Shaping a nanobody against a RelE/ParE family toxin

The target is a RelE/ParE family toxin from a type II toxin-antitoxin system of Actinomycetes. The binder is a nanobody, and its site spans helix, strand and loop residues of the toxin.

Target sequence, possibly one domain of the protein: MSYRPTLTGRALNQFYDLQQDAAAYRALMERLLRLVEEPWDAWPVQPPAGEPKFREAHFGEHGNGLISFYVDDATETVRIFNLVWIA

Starting nanobody: DVQLVESGGGLVQPGGSLRLSCAASGFTLSLYIMSWFRQAPGKEREFIGAIRWSDGRTYYADSEKGRFTISRDNSKNTLYLQMNSLRPEDTAVYYCAAATLSGGISEKSYDYWGQGTLVTVSS

A model of the two together, with the target as the first chain:
Amino acid sequence: MSYRPTLTGRALNQFYDLQQDAAAYRALMERLLRLVEEPWDAWPVQPPAGEPKFREAHFGEHGNGLISFYVDDATETVRIFNLVWIA
Amino acid sequence: DVQLVESGGGLVQPGGSLRLSCAASGFTLSLYIMSWFRQAPGKEREFIGAIRWSDGRTYYADSEKGRFTISRDNSKNTLYLQMNSLRPEDTAVYYCAAATLSGGISEKSYDYWGQGTLVTVSS
Repeated sequence: MSYRPTLTGRALNQFYDLQQDAAAYRALMERLLRLVEEPWDAWPVQPPAGEPKFREAHFGEHGNGLISFYVDDATETVRIFNLVWIA
Repeated sequence: DVQLVESGGGLVQPGGSLRLSCAASGFTLSLYIMSWFRQAPGKEREFIGAIRWSDGRTYYADSEKGRFTISRDNSKNTLYLQMNSLRPEDTAVYYCAAATLSGGISEKSYDYWGQGTLVTVSS
């Protein structure tokens, strides 16, 4: 069952900026397709509160991209709050 | 030919320490994430932690409480797992594995596996 991705806060603006780089956008879309199908299959991140639903995923051929997100099982959504691409 | 070979397993007393090694050959490791998994008798294989070879960023399973440390030696193409404060429930076969940079914690993401090294924690 696919989760629905959402962009929150700064991630919305980061997504808009990233779309201007075709290679970055293509790499992001490829990783998002896998992310929505298996959102738990990503790297656990230890925030100060120790919340296990916080995860990150790498994208891009050389790991240039990073998606930071929270998995909300109750609504079956992936709440993306940070997107980084280092060209 | 790509190959991963674990070593360093053995019998250790509770509270002891052990360092596992995973020698990699035939790899351009900067293109990979290297991980440790373990499988206790009768249980499913369990993610322990990972390191992104290119920059050394590490990740640990949510259940890890700081007893295990992953490191690498780039000059030897060798991955390490330092295990401290060992307990009987750490008894398992320990595996190293390699995935592309877009991998994750699911064993399905890993294309290459070692044959494993047995760690037994018992008095």

Residues are numbered sequentially along each chain, not by an antibody scheme. At the outset, binder Ile33, Phe47, Ala50, Tyr59 and Ile105 surround target Trp43. CDR2 reaches target Glu56 and His58, while CDR3 meets target Arg34, Glu38, Asp41 and His62.

Every structure and every effect on binding here is computed, not measured. Each round alters the best design so far, the template, and is judged against it.

What happens when we change glycine 104 to proline in the binder's CDR3? Predicted binding is much weaker. The glycine only grazes target Asp41, Ala42 and Trp43, yet the variant cannot be placed reliably on the toxin. The loop may need glycine's small size or backbone freedom here.

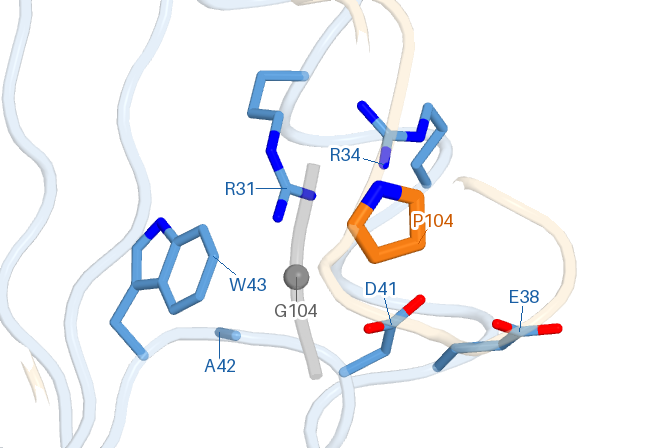
Glycine 104 to proline, laid onto the template's pose near target Asp41, Ala42 and Trp43, with the old residue gray, the new orange and the target's blue. Dashes in these pictures mark polar contacts in a single prediction; the text follows the consensus of the predictions, so the two can differ.

How does the binder respond to changing isoleucine 105 to valine? It ranks worse. Isoleucine lies against target Trp43 and Pro44 while its backbone hydrogen-bonds to Asp41. Valine leaves the binding mode uncertain, perhaps because, one carbon smaller, it fills that space less well.

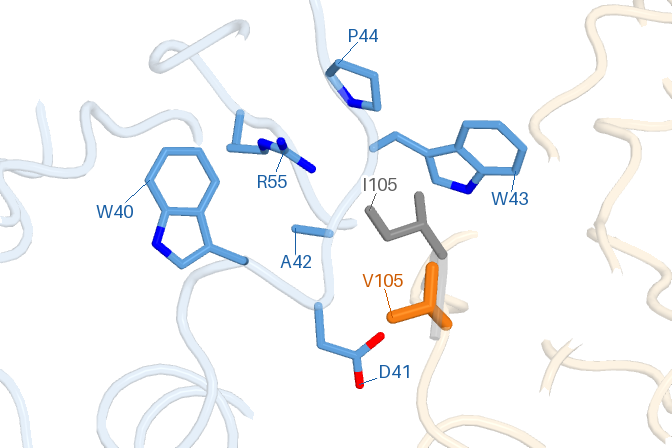
Isoleucine 105 to valine, beside target Asp41, Trp43 and Pro44.

And if we reverse a CDR3 charge, lysine 108 to aspartate? This is predicted to improve binding, and the variant becomes the template. The salt bridge to target Glu38 disappears, and aspartate finds no lasting partner. Elsewhere, binder Ser109 loses its hydrogen bond to target Asp41, while binder Tyr59 gains packing against target Val45. These contacts do not readily explain the improvement.

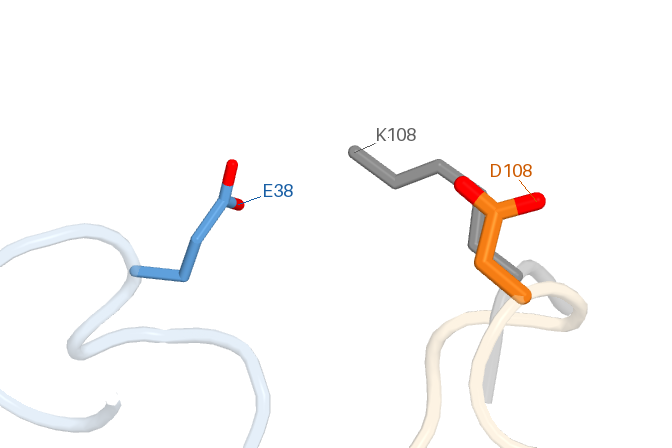
Lysine 108 to aspartate, with target Glu38.

What about glycine 103 to proline in the same loop? The variant is far inferior by the score. The glycine backbone hydrogen-bonds to target Trp43, and with proline no dependable complex emerges. Proline lacks an amide hydrogen and restricts the backbone, either of which could upset this close approach.

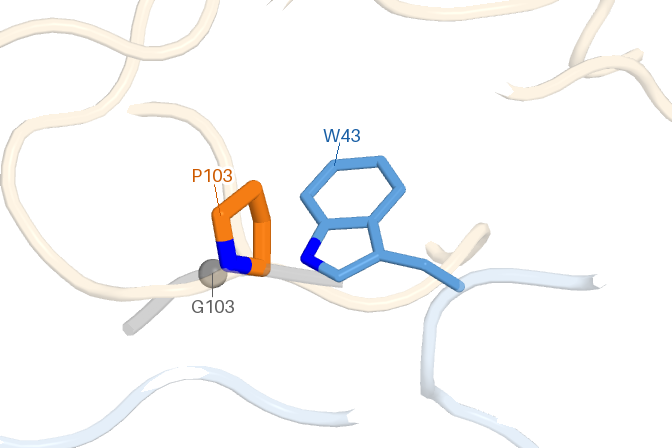
Glycine 103 to proline, overlaid on the template's pose beside target Trp43.

What follows from pairing serine 35 to arginine in CDR1 with glycine 104 to leucine in CDR3? Together they are predicted to be very harmful. Both original residues just brush target Trp43, and the variant's placement is unresolved. Crowding is plausible, but we cannot assign it to either substitution.

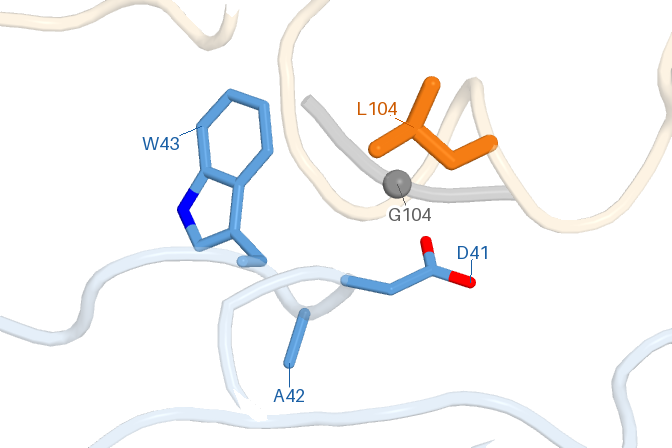
Glycine 104 to leucine, one of the pair, near target Asp41, Ala42 and Trp43.

Turning to CDR2, what does tyrosine 59 to aspartate do? It is predicted to impair binding severely. Tyrosine rests against target Trp43, Pro44, Val45 and Glu56 and hydrogen-bonds to Glu56 and His58. The variant has no convincing fit, probably because aspartate gives up the ring's surface and brings negative charge near target Glu56.

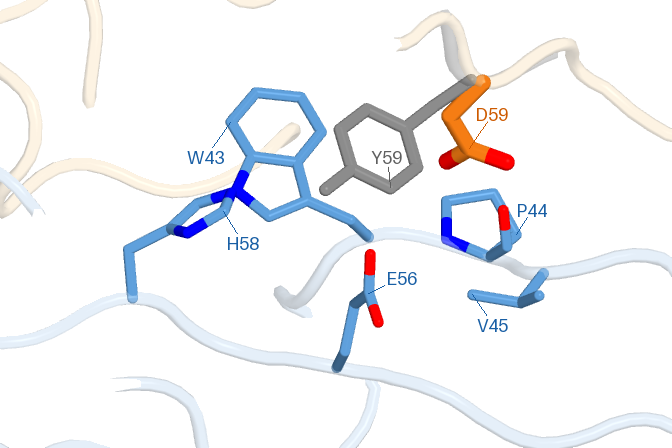
Tyrosine 59 to aspartate on the template's pose, among target Trp43, Pro44, Val45, Glu56 and His58.

How does isoleucine 33 to serine fare in CDR1? It ranks far worse. Isoleucine presses against target Trp43, whereas the serine variant has no clear position on the toxin. A small polar side chain is presumably a poor cover for the broad indole ring.

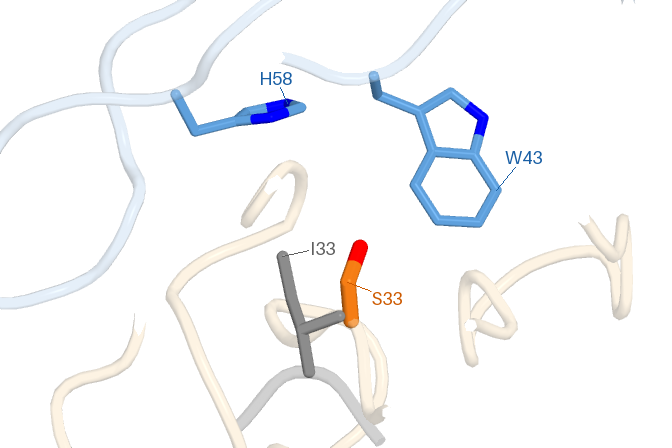
Isoleucine 33 to serine, with target Trp43 and His58.

What if the binder takes isoleucine 33 to alanine along with serine 102 to tyrosine? Predicted binding is far weaker. In the template, the isoleucine contacts target Trp43 and the serine backbone bonds to target Arg34. The variant's contacts are too uncertain to read, so lost packing, added bulk or both could be responsible.

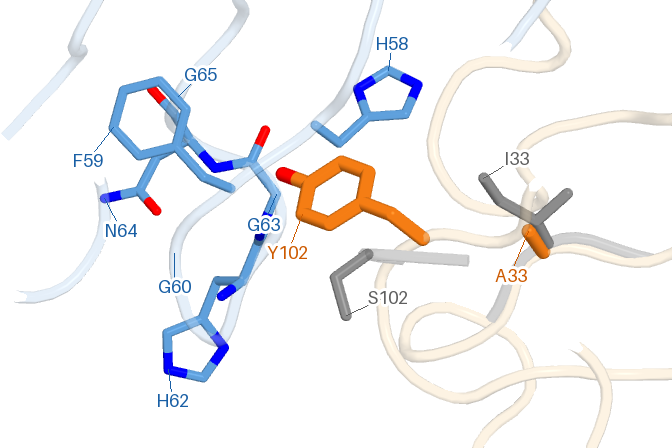
Serine 102 to tyrosine and isoleucine 33 to alanine on the template's pose, near target His58, His62 and Gly63.

Back in CDR3, what do you expect from isoleucine 105 to threonine? This is predicted to be strongly harmful. Isoleucine supplies packing on target Trp43 and a backbone bond to Asp41, while threonine yields no trustworthy arrangement. Shaped like valine but polar, it may lose hydrophobic character as well as reach.

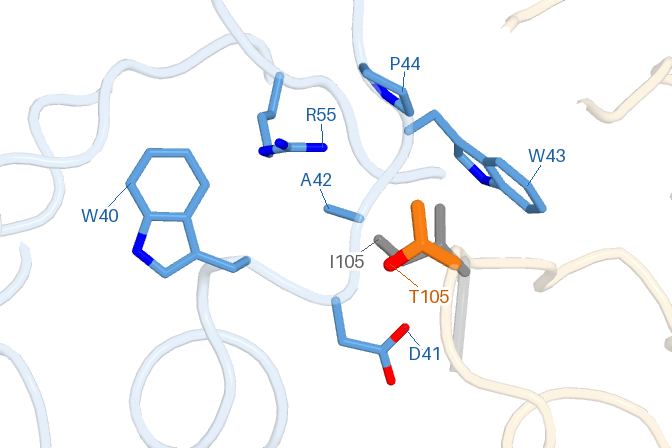
Isoleucine 105 to threonine, superimposed on the template's pose by target Asp41, Trp43 and Pro44.

Where does serine 109 to asparagine leave the binder? Predicted binding is stronger, and we carry the substitution forward. Serine at this stage scarcely reaches target Asp41, whereas asparagine hydrogen-bonds to it. The longer side chain probably brings a donor within easier range of the carboxylate.

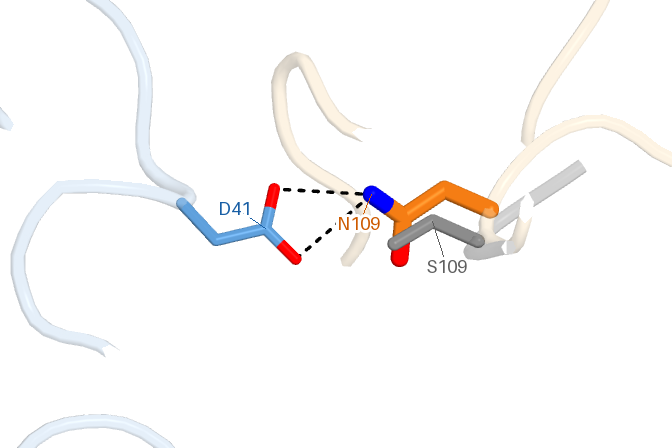
Serine 109 to asparagine, with target Asp41.

What comes of serine 102 to glycine in CDR3? It is predicted to be harmless but no real help, so the template keeps serine. The backbone bond to target Arg34 persists, and another forms to Arg31. This position appears to work mainly through its backbone.

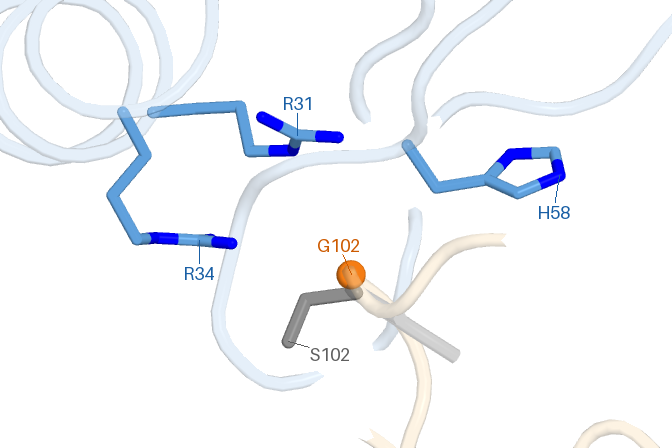
Serine 102 to glycine, near target Arg31, Arg34 and His58.

And next door in the binder, glycine 103 to tyrosine? The design ranks much worse. Glycine's backbone bond to target Trp43 gives way to an ill-defined complex. Taken with the proline result, this suggests a need for glycine's compactness or its unusual backbone angles.

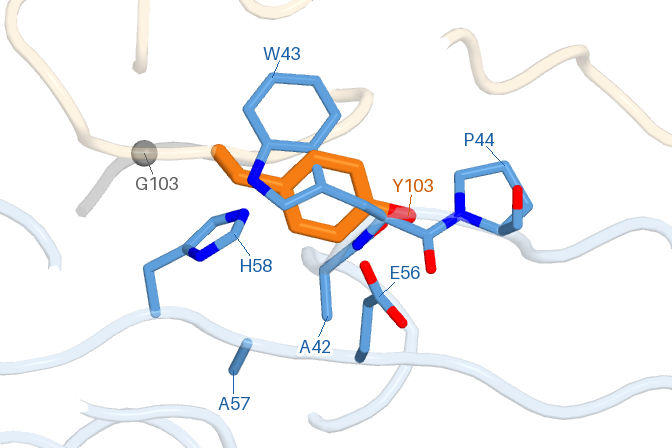
Glycine 103 to tyrosine on the template's pose, near target Trp43, Glu56 and His58.

What does isoleucine 33 to threonine mean for the binder? By the score, it is greatly inferior. Threonine branches as isoleucine does, but the model can no longer settle how the binder meets target Trp43. As with serine, the likely cost is lost hydrocarbon against the ring.

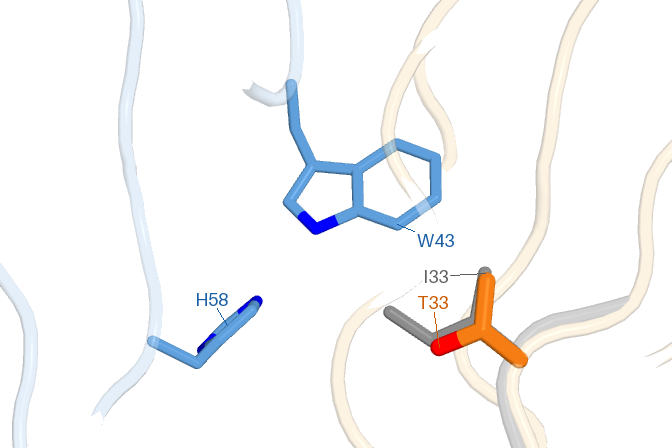
Isoleucine 33 to threonine, set on the template's pose with target Trp43 and His58.

How does CDR2 take arginine 52 to leucine together with tyrosine 59 to valine? The pair is predicted to impair binding greatly. Leucine trades arginine's hydrogen bond and packing with target His58 for contact with Trp43. Valine still touches target Trp43 and Pro44 but loses Val45, Glu56 and His58.

The nanobody also shifts. Its Phe47 and Ala50 leave target Trp43, its Arg57 picks up target Trp43 and the Pro44 backbone, and its Leu101 meets target His58. The new contacts apparently cannot replace the old network, though this round does not separate the two substitutions.

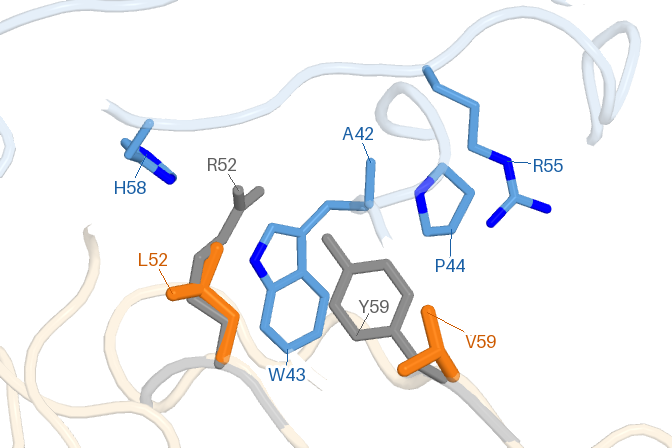
Arginine 52 to leucine and tyrosine 59 to valine, with the old binder laid onto the new pose near target Trp43, Pro44 and His58.

What if CDR3 combines serine 106 to asparagine with aspartate 108 to lysine? The result is superior by the score and becomes the template. Asparagine keeps the backbone bond to target Asp41, packs against that residue and adds hydrogen bonds to both Glu38 and Asp41. Lysine restores the salt bridge to target Glu38, and binder Ser102 gains a backbone bond to target Arg31. Donors and positive charge plausibly suit this acidic patch, but aspartate outranked lysine earlier, so the credit stays with the pair.

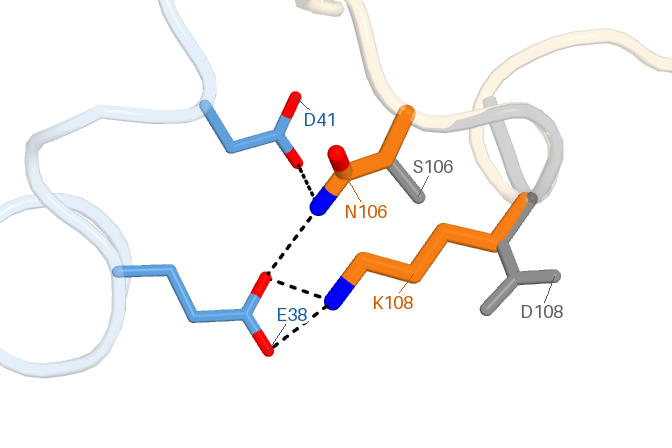
Serine 106 to asparagine and aspartate 108 to lysine, with target Glu38 and Asp41.

How does the binder do with isoleucine 33 to leucine plus asparagine 109 to tyrosine? Predicted binding is much weaker. The original residues pack against target Trp43 and hydrogen-bond to target Asp41, respectively, and the variant lacks a credible placement. Altered branching, the bulky new ring or both might be at fault.

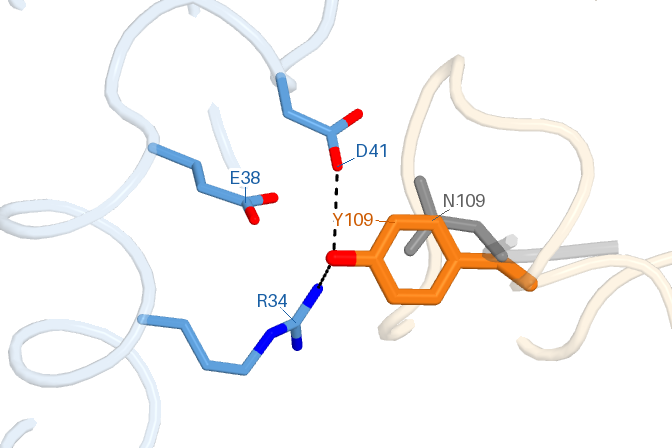
Asparagine 109 to tyrosine, one of the pair, near target Arg34, Glu38 and Asp41.

What of an aromatic substitution in CDR3, isoleucine 105 to tyrosine? It ranks far worse. Isoleucine holds target Trp43 by packing and Asp41 through its backbone, but with tyrosine the interface is in doubt. Since smaller, polar and larger replacements all rank lower, the space seems to favor isoleucine's particular shape.

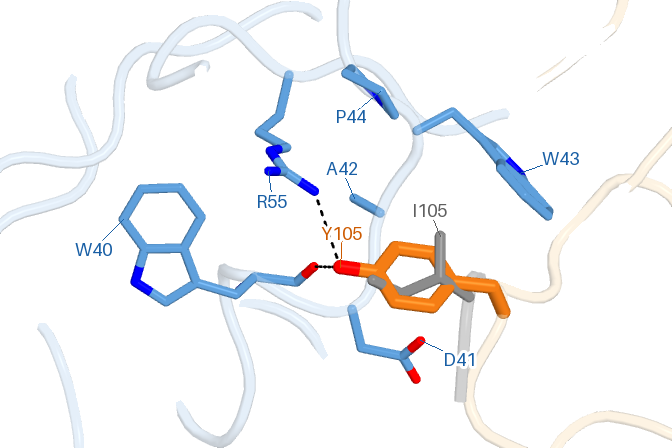
Isoleucine 105 to tyrosine, beside target Asp41, Trp43 and Pro44.

What does leucine 101 to proline do in that loop? It is predicted to be helpful and joins the template. Leucine leans on target His62 and Gly63, whereas proline packs against target His58 and makes a backbone hydrogen bond to Trp43. Binder Ile105 loses its packing on target Trp43 in the process. Proline's ring may hold the backbone in a shape suited to the new bond.

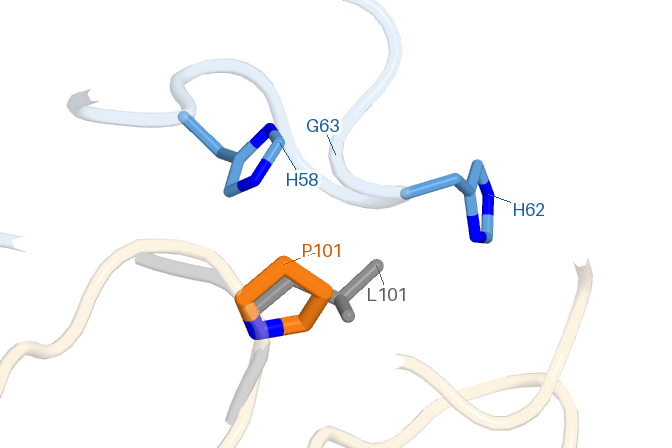
Leucine 101 to proline, with target His58, His62 and Gly63.

The best design overall thus carries leucine 101 to proline, serine 106 to asparagine and serine 109 to asparagine, with position 108 back at lysine. It ranks far better than the start, and its interface is modelled with confidence.

Final nanobody: DVQLVESGGGLVQPGGSLRLSCAASGFTLSLYIMSWFRQAPGKEREFIGAIRWSDGRTYYADSEKGRFTISRDNSKNTLYLQMNSLRPEDTAVYYCAAATPSGGINEKNYDYWGQGTLVTVSS

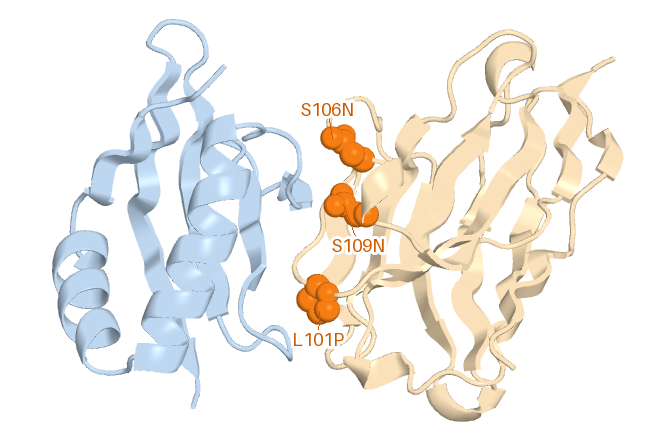
The whole final complex, target pale blue and binder pale orange, with side chains that differ from the start as orange spheres.

So what does this target want? The predictions favor a hydrophobic surround for target Trp43 and Pro44, built from binder Ile33, Phe47, Ala50, Tyr59 and Ile105. Beside it they retain polar partners: binder Tyr59 and Arg52 for target His58, binder Tyr59 and Arg57 for target Glu56, and binder Asp62 for target Arg55.

In CDR3 they favor proline at 101, serine or glycine at 102, glycines at 103 and 104, and asparagines at 106 and 109 facing target Asp41. Binder Lys108 pairs with target Glu38, though that bridge appears dispensable. They argue against proline or bulk at binder positions 103 and 104, small polar residues at 33, replacing isoleucine at 105, and giving up the ring and hydroxyl of Tyr59.